User: The target is an integral membrane protein from Aspergillaceae.

Target sequence: MASGLFTDYRKPLLLTPLLTSTGTLMYAGCEALFYSAFTHSPIRAESNALLPRWFQRVFDRNIYLLVGLNMVTISTATAVLTLPNVSEVIVSKGSRKLFLSGLIGTCAHFVFAPTMLGIIENITSDRFGNCTEHMKHWLRVHYIRFIVADVPAWLAYIGGVLTTFAL

Starting minibinder sequence: DLKDIIVILRLFLKLFEFFMTFRFEYKIRRLKREMKRLDEEDDDENKEEKKRMRKRLKKEMKEAKKEYKRVKKEMKILMKELDIMEKLE

Advisor: All structures and binding changes here come from computational prediction, not from laboratory measurement.

User: The first candidate makes two mutations in the binder's first helix, Ile8→Thr and Arg30→Met. What happens?

Advisor: It is predicted to bind better and becomes the running best. The starting design has no reliable placement on the target, whereas now Thr8 rests against the target's Thr76 and Ala79, and Met30 against its Glu121. Small threonine may suit those small neighbours, but the mutations arrive together, so neither can take the credit.

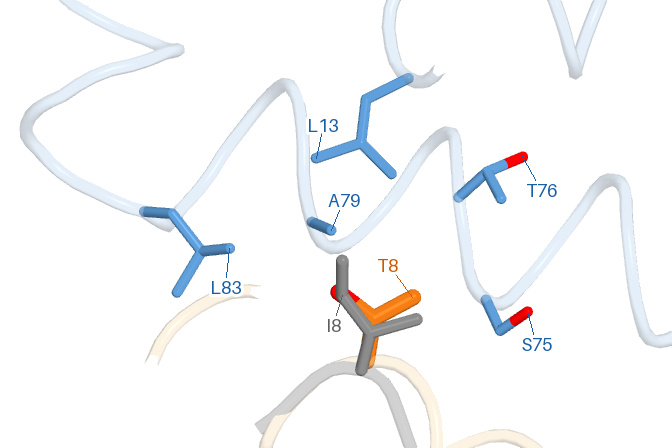
Ile8→Thr beside the target's Ser75, Thr76 and Ala79, with the old side chain gray, the new one orange and target residues blue. Dashes in these pictures mark polar contacts in a single prediction; the discussion ignores those that don't recur across predictions.

User: What about Leu15→Asn with Arg23→Ser?

Advisor: Computed binding goes down, and the pair is dropped. Leu15 sits against the target's Met71 and Ile74, while Arg23 forms a salt bridge with its Asp60 and both hydrogen-bonds to and leans on its Tyr64. With smaller, polar replacements, the binder's position becomes uncertain. Either loss could be responsible.

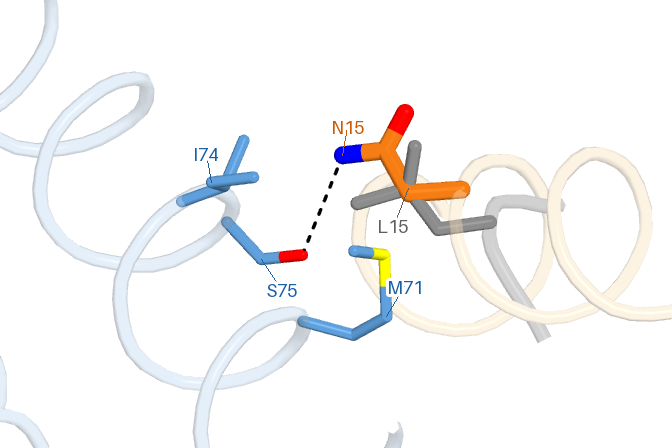
Leu15→Asn with the target's Met71, Ile74 and Ser75.

User: And Arg23→Asp alone?

Advisor: Predicted binding is sharply reduced, so the running best stands. No dependable arrangement of the complex emerges. Aspartate puts a negative charge where arginine pairs with the target's Asp60, so repulsion is a plausible cause, along with lost contact with Tyr64.

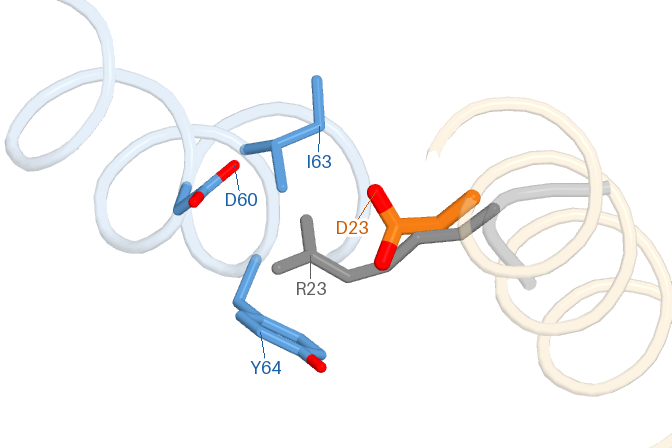
Arg23→Asp laid onto the earlier design's pose, near the target's Asp60, Ile63 and Tyr64.

User: How does Arg23→His fare?

Advisor: It is predicted to bind far better and is carried forward as the running best. In place of arginine's contacts with Asp60 and Tyr64, His23 nestles against the target's Phe59 and Ile63. The binder's Phe16 also gains the target's Val67 and Gly68, and its Phe19 trades Tyr64 for Met71, while its Val7 leaves Leu83. The compact, largely uncharged ring probably lets the helix settle more snugly on this hydrophobic surface.

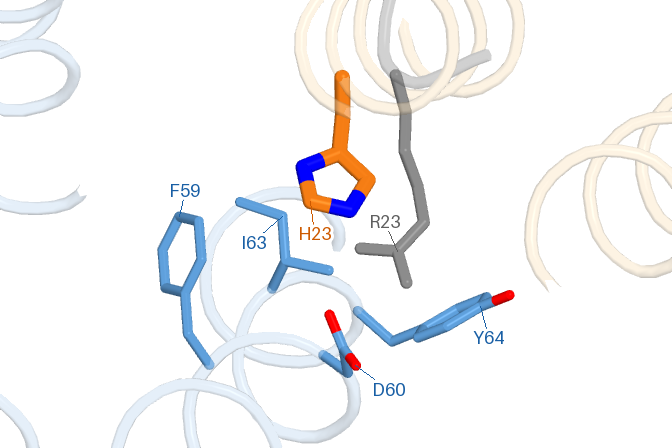
Arg23→His among the target's Phe59, Asp60, Ile63 and Tyr64.

User: What does Ile5→Lys do, near the start of that helix?

Advisor: This mutation is expected to hurt badly and is not kept. Ile5 lies against the target's Tyr9, and with lysine there the whole pose becomes unreliable. A flexible, charged side chain is probably a poor substitute for a branched hydrocarbon against that ring.

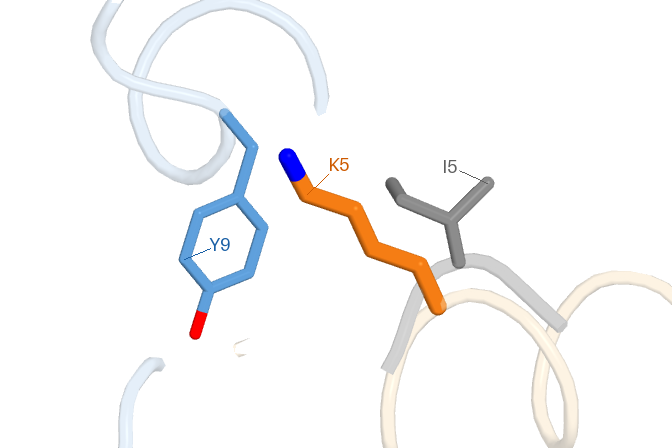
Ile5→Lys laid onto the earlier design's pose, beside the target's Tyr9.

User: Next is Asp1→Ser with Glu34→Met.

Advisor: Predicted binding is essentially unchanged, and neither is adopted. Residue 1, at the binder's tip, hydrogen-bonds to the target's Tyr9 through its backbone, which serine does too. Met34 touches the target's Ser125 just as glutamate does. A salt bridge appears between the binder's Arg37 and the target's Glu121, without evident benefit.

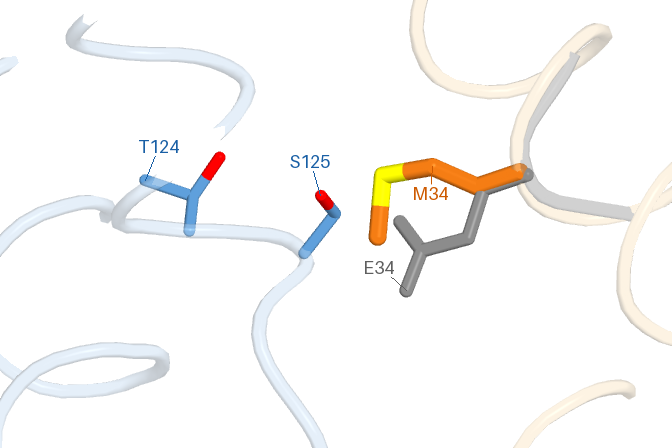
Glu34→Met next to the target's Thr124 and Ser125.

User: What comes of Asp4→Phe, in the first helix?

Advisor: The candidate is predicted to bind worse and is set aside. Asp4 hydrogen-bonds to the target's Tyr9 and lies against both it and Leu83. Phenylalanine keeps Leu83 and reaches Asn85 but loses Tyr9, as does the binder's Ile5. That weakened hold on Tyr9 likely explains the decline, which comes despite Arg37 again pairing with the target's Glu121.

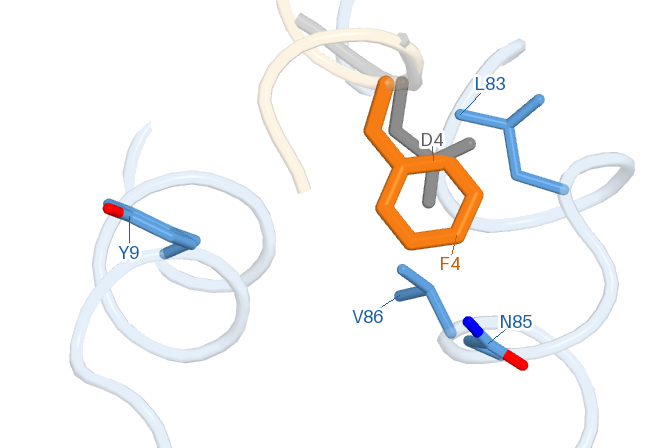
Asp4→Phe with the target's Tyr9, Leu83, Asn85 and Val86.

User: And Glu89→Leu, at the binder's other end?

Advisor: Computed binding stays about level, so Glu89 remains. Neither side chain makes lasting contact with the target. Elsewhere the binder's Ile5 picks up the target's Leu13 and its Arg56 stops resting on Arg53, with no net effect.

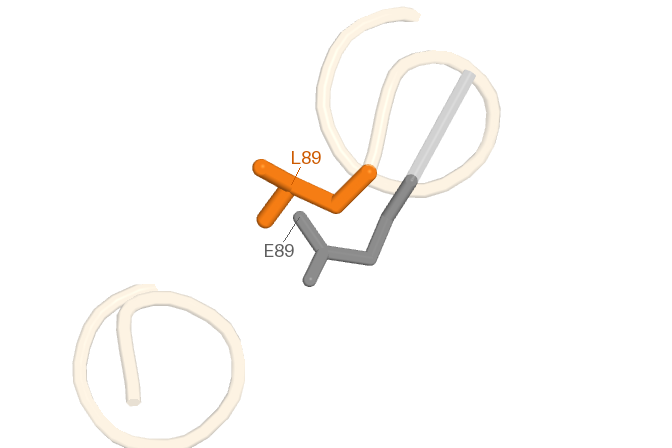
Glu89→Leu, with no target residue close enough to draw.

User: What about His23→Leu together with Lys27→Asp?

Advisor: Computed binding falls steeply, and both are discarded. His23 contacts the target's Phe59 and Ile63, and Lys27, a helical turn away, forms a salt bridge with its Asp60. The variant has no trustworthy pose. Placing aspartate near Asp60 may again cause repulsion, but leucine's share of the damage cannot be separated out.

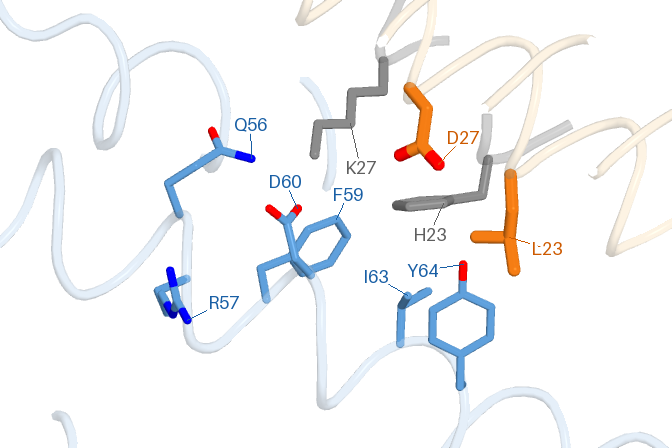
His23→Leu and Lys27→Asp near the target's Phe59, Asp60, Ile63 and Tyr64.

User: What does Glu34→Met do by itself?

Advisor: It makes no real difference to predicted binding and is not retained. Both side chains lie against the target's Ser125, so this contact apparently does not need a charge.

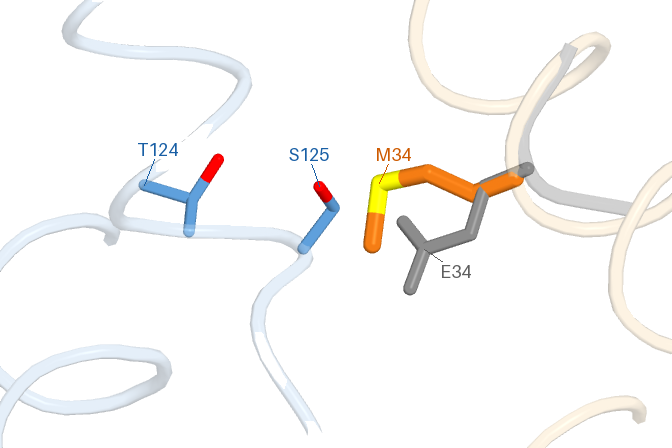
Glu34→Met alone, beside the target's Thr124 and Ser125.

User: How about Leu31→Tyr, also in the first helix?

Advisor: The candidate is predicted to bind about as well as the running best, which stays. Leucine only grazes the target's Gln56, while tyrosine hydrogen-bonds to it. Meanwhile the binder's Glu67 no longer rests on the target's Tyr64, which might offset any gain.

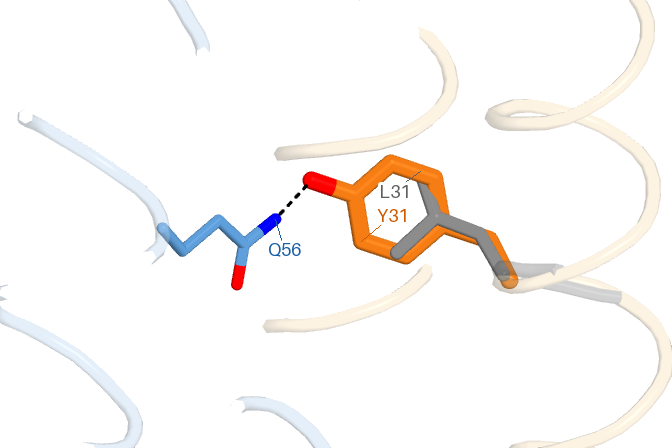
Leu31→Tyr beside the target's Gln56.

User: The next candidate combines Tyr26→Ser and Glu34→His.

Advisor: Predicted binding holds roughly steady, and the pair is left behind. Tyr26 lies on the target's Leu117 and hydrogen-bonds to that residue's backbone and to Glu121, whereas serine merely brushes Leu117. His34 preserves the contact with Ser125. The binder's Arg37 gains its salt bridge to Glu121, which may compensate, or Tyr26 may matter less than its contacts suggest.

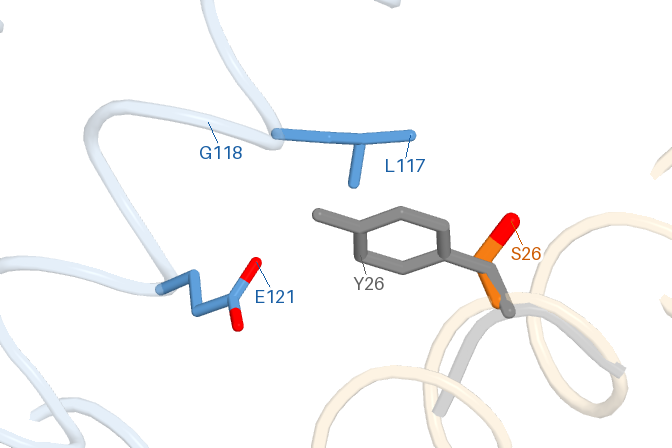
Tyr26→Ser with the target's Leu117, Gly118 and Glu121.

User: What happens with Glu60→Lys, in the binder's second helix?

Advisor: It is expected neither to help nor to hurt, so it is not taken up. Glutamate scarcely reaches the target's Gln56. Lysine lies against it, hydrogen-bonds to Gln56, Thr124 and Ser125, and forms a salt bridge with Glu121. The binder's Leu38 also meets the target's Arg127. However, the binder's Arg33 and Tyr26 lose their bonds to Glu121, and Tyr26 moves its backbone-directed hydrogen bond from the target's Leu117 to Pro114. This looks like an exchange of partners with no net gain.

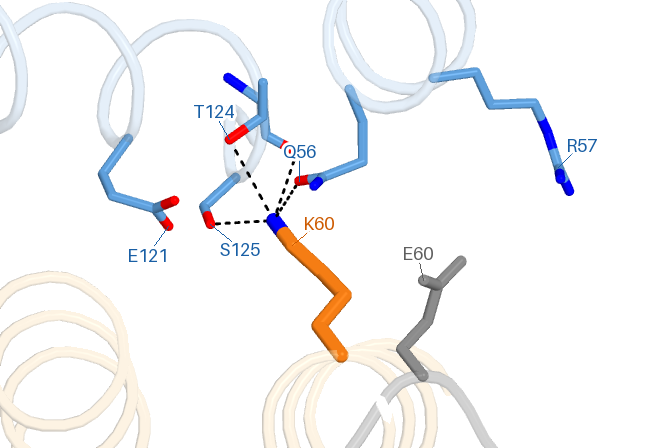
Glu60→Lys among the target's Gln56, Glu121, Thr124 and Ser125.

User: And Leu2→Met with Arg37→Asp, toward opposite ends of the first helix?

Advisor: Computed binding hardly moves, and neither is carried forward. Leu2 has no consistent partner, and methionine just skims the target's Phe6. Arg37 only brushes the target's Glu121 and Ser125 in the running best, so little seems lost when aspartate falls out of contact.

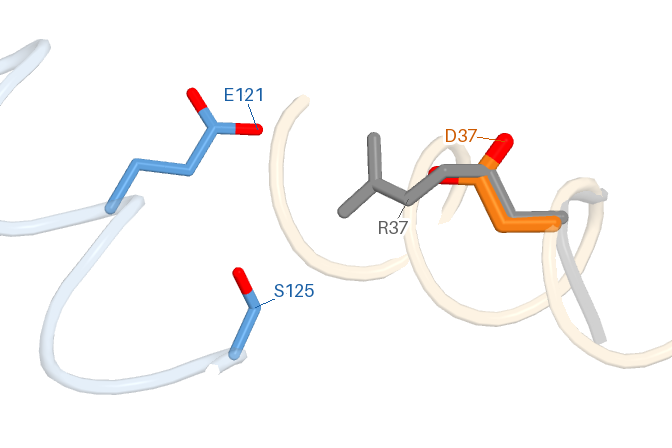
Arg37→Asp near the target's Glu121 and Ser125.

User: What about Phe24→Asp with Arg33→Asn?

Advisor: Together they are expected to hurt, and the running best is unaltered. Phe24 lightly touches the target's Tyr64 and Arg33 forms a salt bridge with its Glu121, but neither replacement holds a contact. The binder's Phe22, Glu34 and Met53 also lose the target's Leu117, Ser125 and Arg127, respectively. This side of the interface seems to loosen, though either mutation could be the cause.

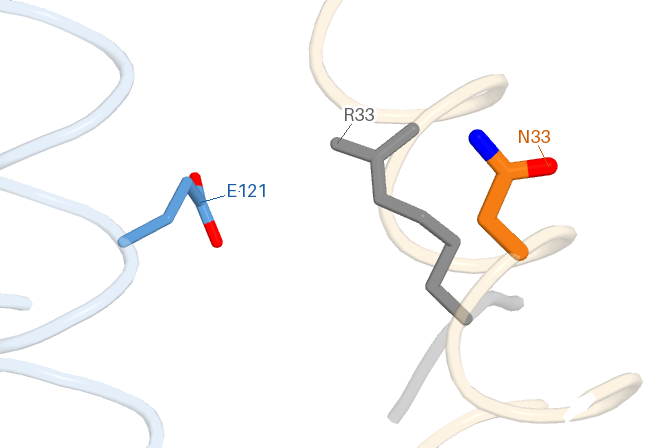
Arg33→Asn with the target's Glu121.

User: How does Glu41→Lys, in the loop after the first helix, turn out?

Advisor: Predicted binding is much the same, so Glu41 stays. Its salt bridge with the target's Arg127 disappears, and lysine finds no stable partner. The binder's Arg37 replaces its Met53 against Arg127, bringing like charges together. That so little follows suggests this loop contact is dispensable.

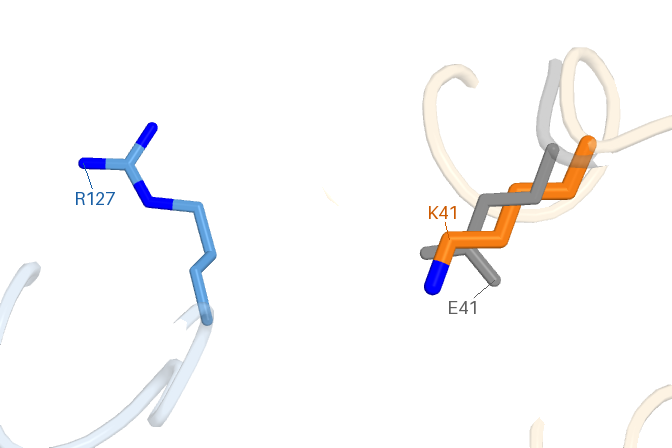
Glu41→Lys near the target's Arg127.

User: What of Phe22→Ile in the first helix with Arg56→Glu in the second?

Advisor: There is no appreciable change in computed binding, and they are not kept. Phe22 rests on the target's Leu117, and Arg56 sits against the like-charged target Arg53. Both replacements lose contact, while the binder's Glu34 gains a salt bridge to the target's Arg127. Relieved repulsion might balance lost packing, or these contacts may all be minor.

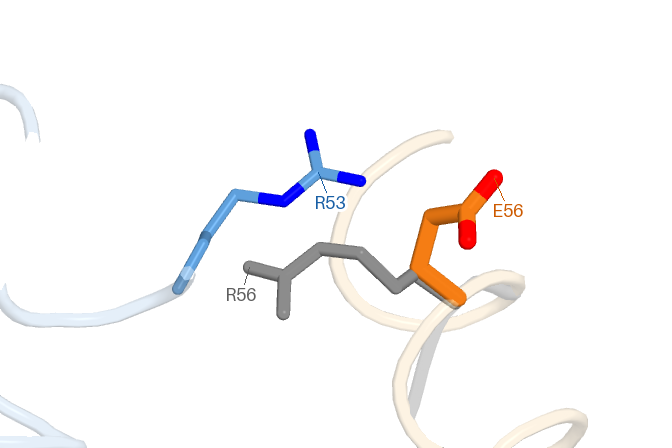
Arg56→Glu near the target's Arg53.

User: And Glu49→Gln, in the second helix?

Advisor: Binding is predicted to stay about the same, and the mutation is passed over. Neither residue keeps contact with the target, so removing the charge appears immaterial.

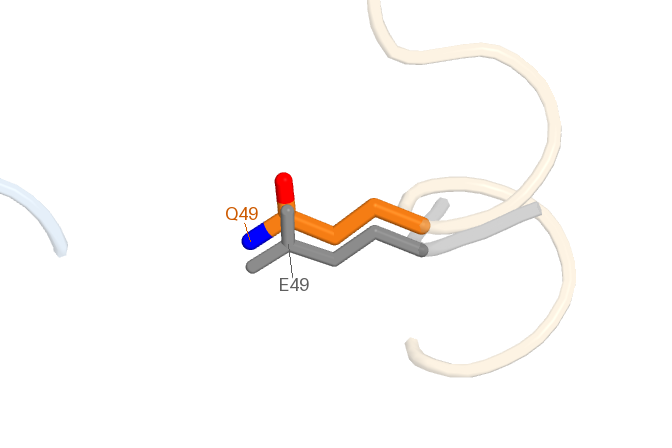
Glu49→Gln, with no target residue near enough to show.

User: Which design is best overall, and what does this target want?

Advisor: The best carries Ile8→Thr, Arg30→Met and Arg23→His. It is predicted to bind far better than the start, with a confidently modelled interface.

Final sequence: DLKDIIVTLRLFLKLFEFFMTFHFEYKIRMLKREMKRLDEEDDDENKEEKKRMRKRLKKEMKEAKKEYKRVKKEMKILMKELDIMEKLE

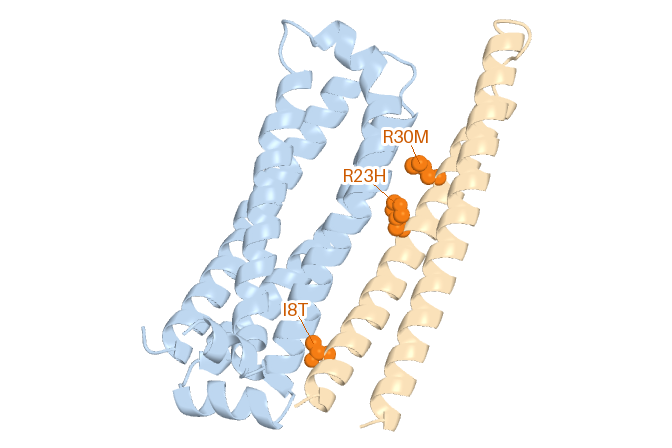
The whole final complex, with the target pale blue, the binder pale orange and side chains that differ from the start as orange spheres.

The predictions favor a long helix with a hydrophobic face. The binder's Leu11, Phe12, Leu15, Phe16, Phe19 and Met20 cover the target's helix from Ile63 to Thr78, although that assignment rests mostly on modelled contacts, since only Leu15 is mutated, and never alone. Thr8 and Met30 flank this stretch and are supported as a pair.

The clearest preference is at binder position 23, where histidine's ring against the target's Phe59 and Ile63 far outperforms arginine and aspartate. Near the tip, the predictions favor hydrophobic Ile5 and small, hydrogen-bonding Asp4 against the target's Tyr9. They also lean toward positive Lys27 facing the target's Asp60 and Arg33 facing its Glu121, though both are changed only alongside other mutations.

They argue against negative charge near the target's Asp60, lysine at binder position 5, a bulky ring at position 4 and, less certainly, polar residues at 15 and 24. Positions 31, 34, 41, 49, 60 and 89 tolerate the replacements tried, and extra polar contacts around the edge bring no predicted gain.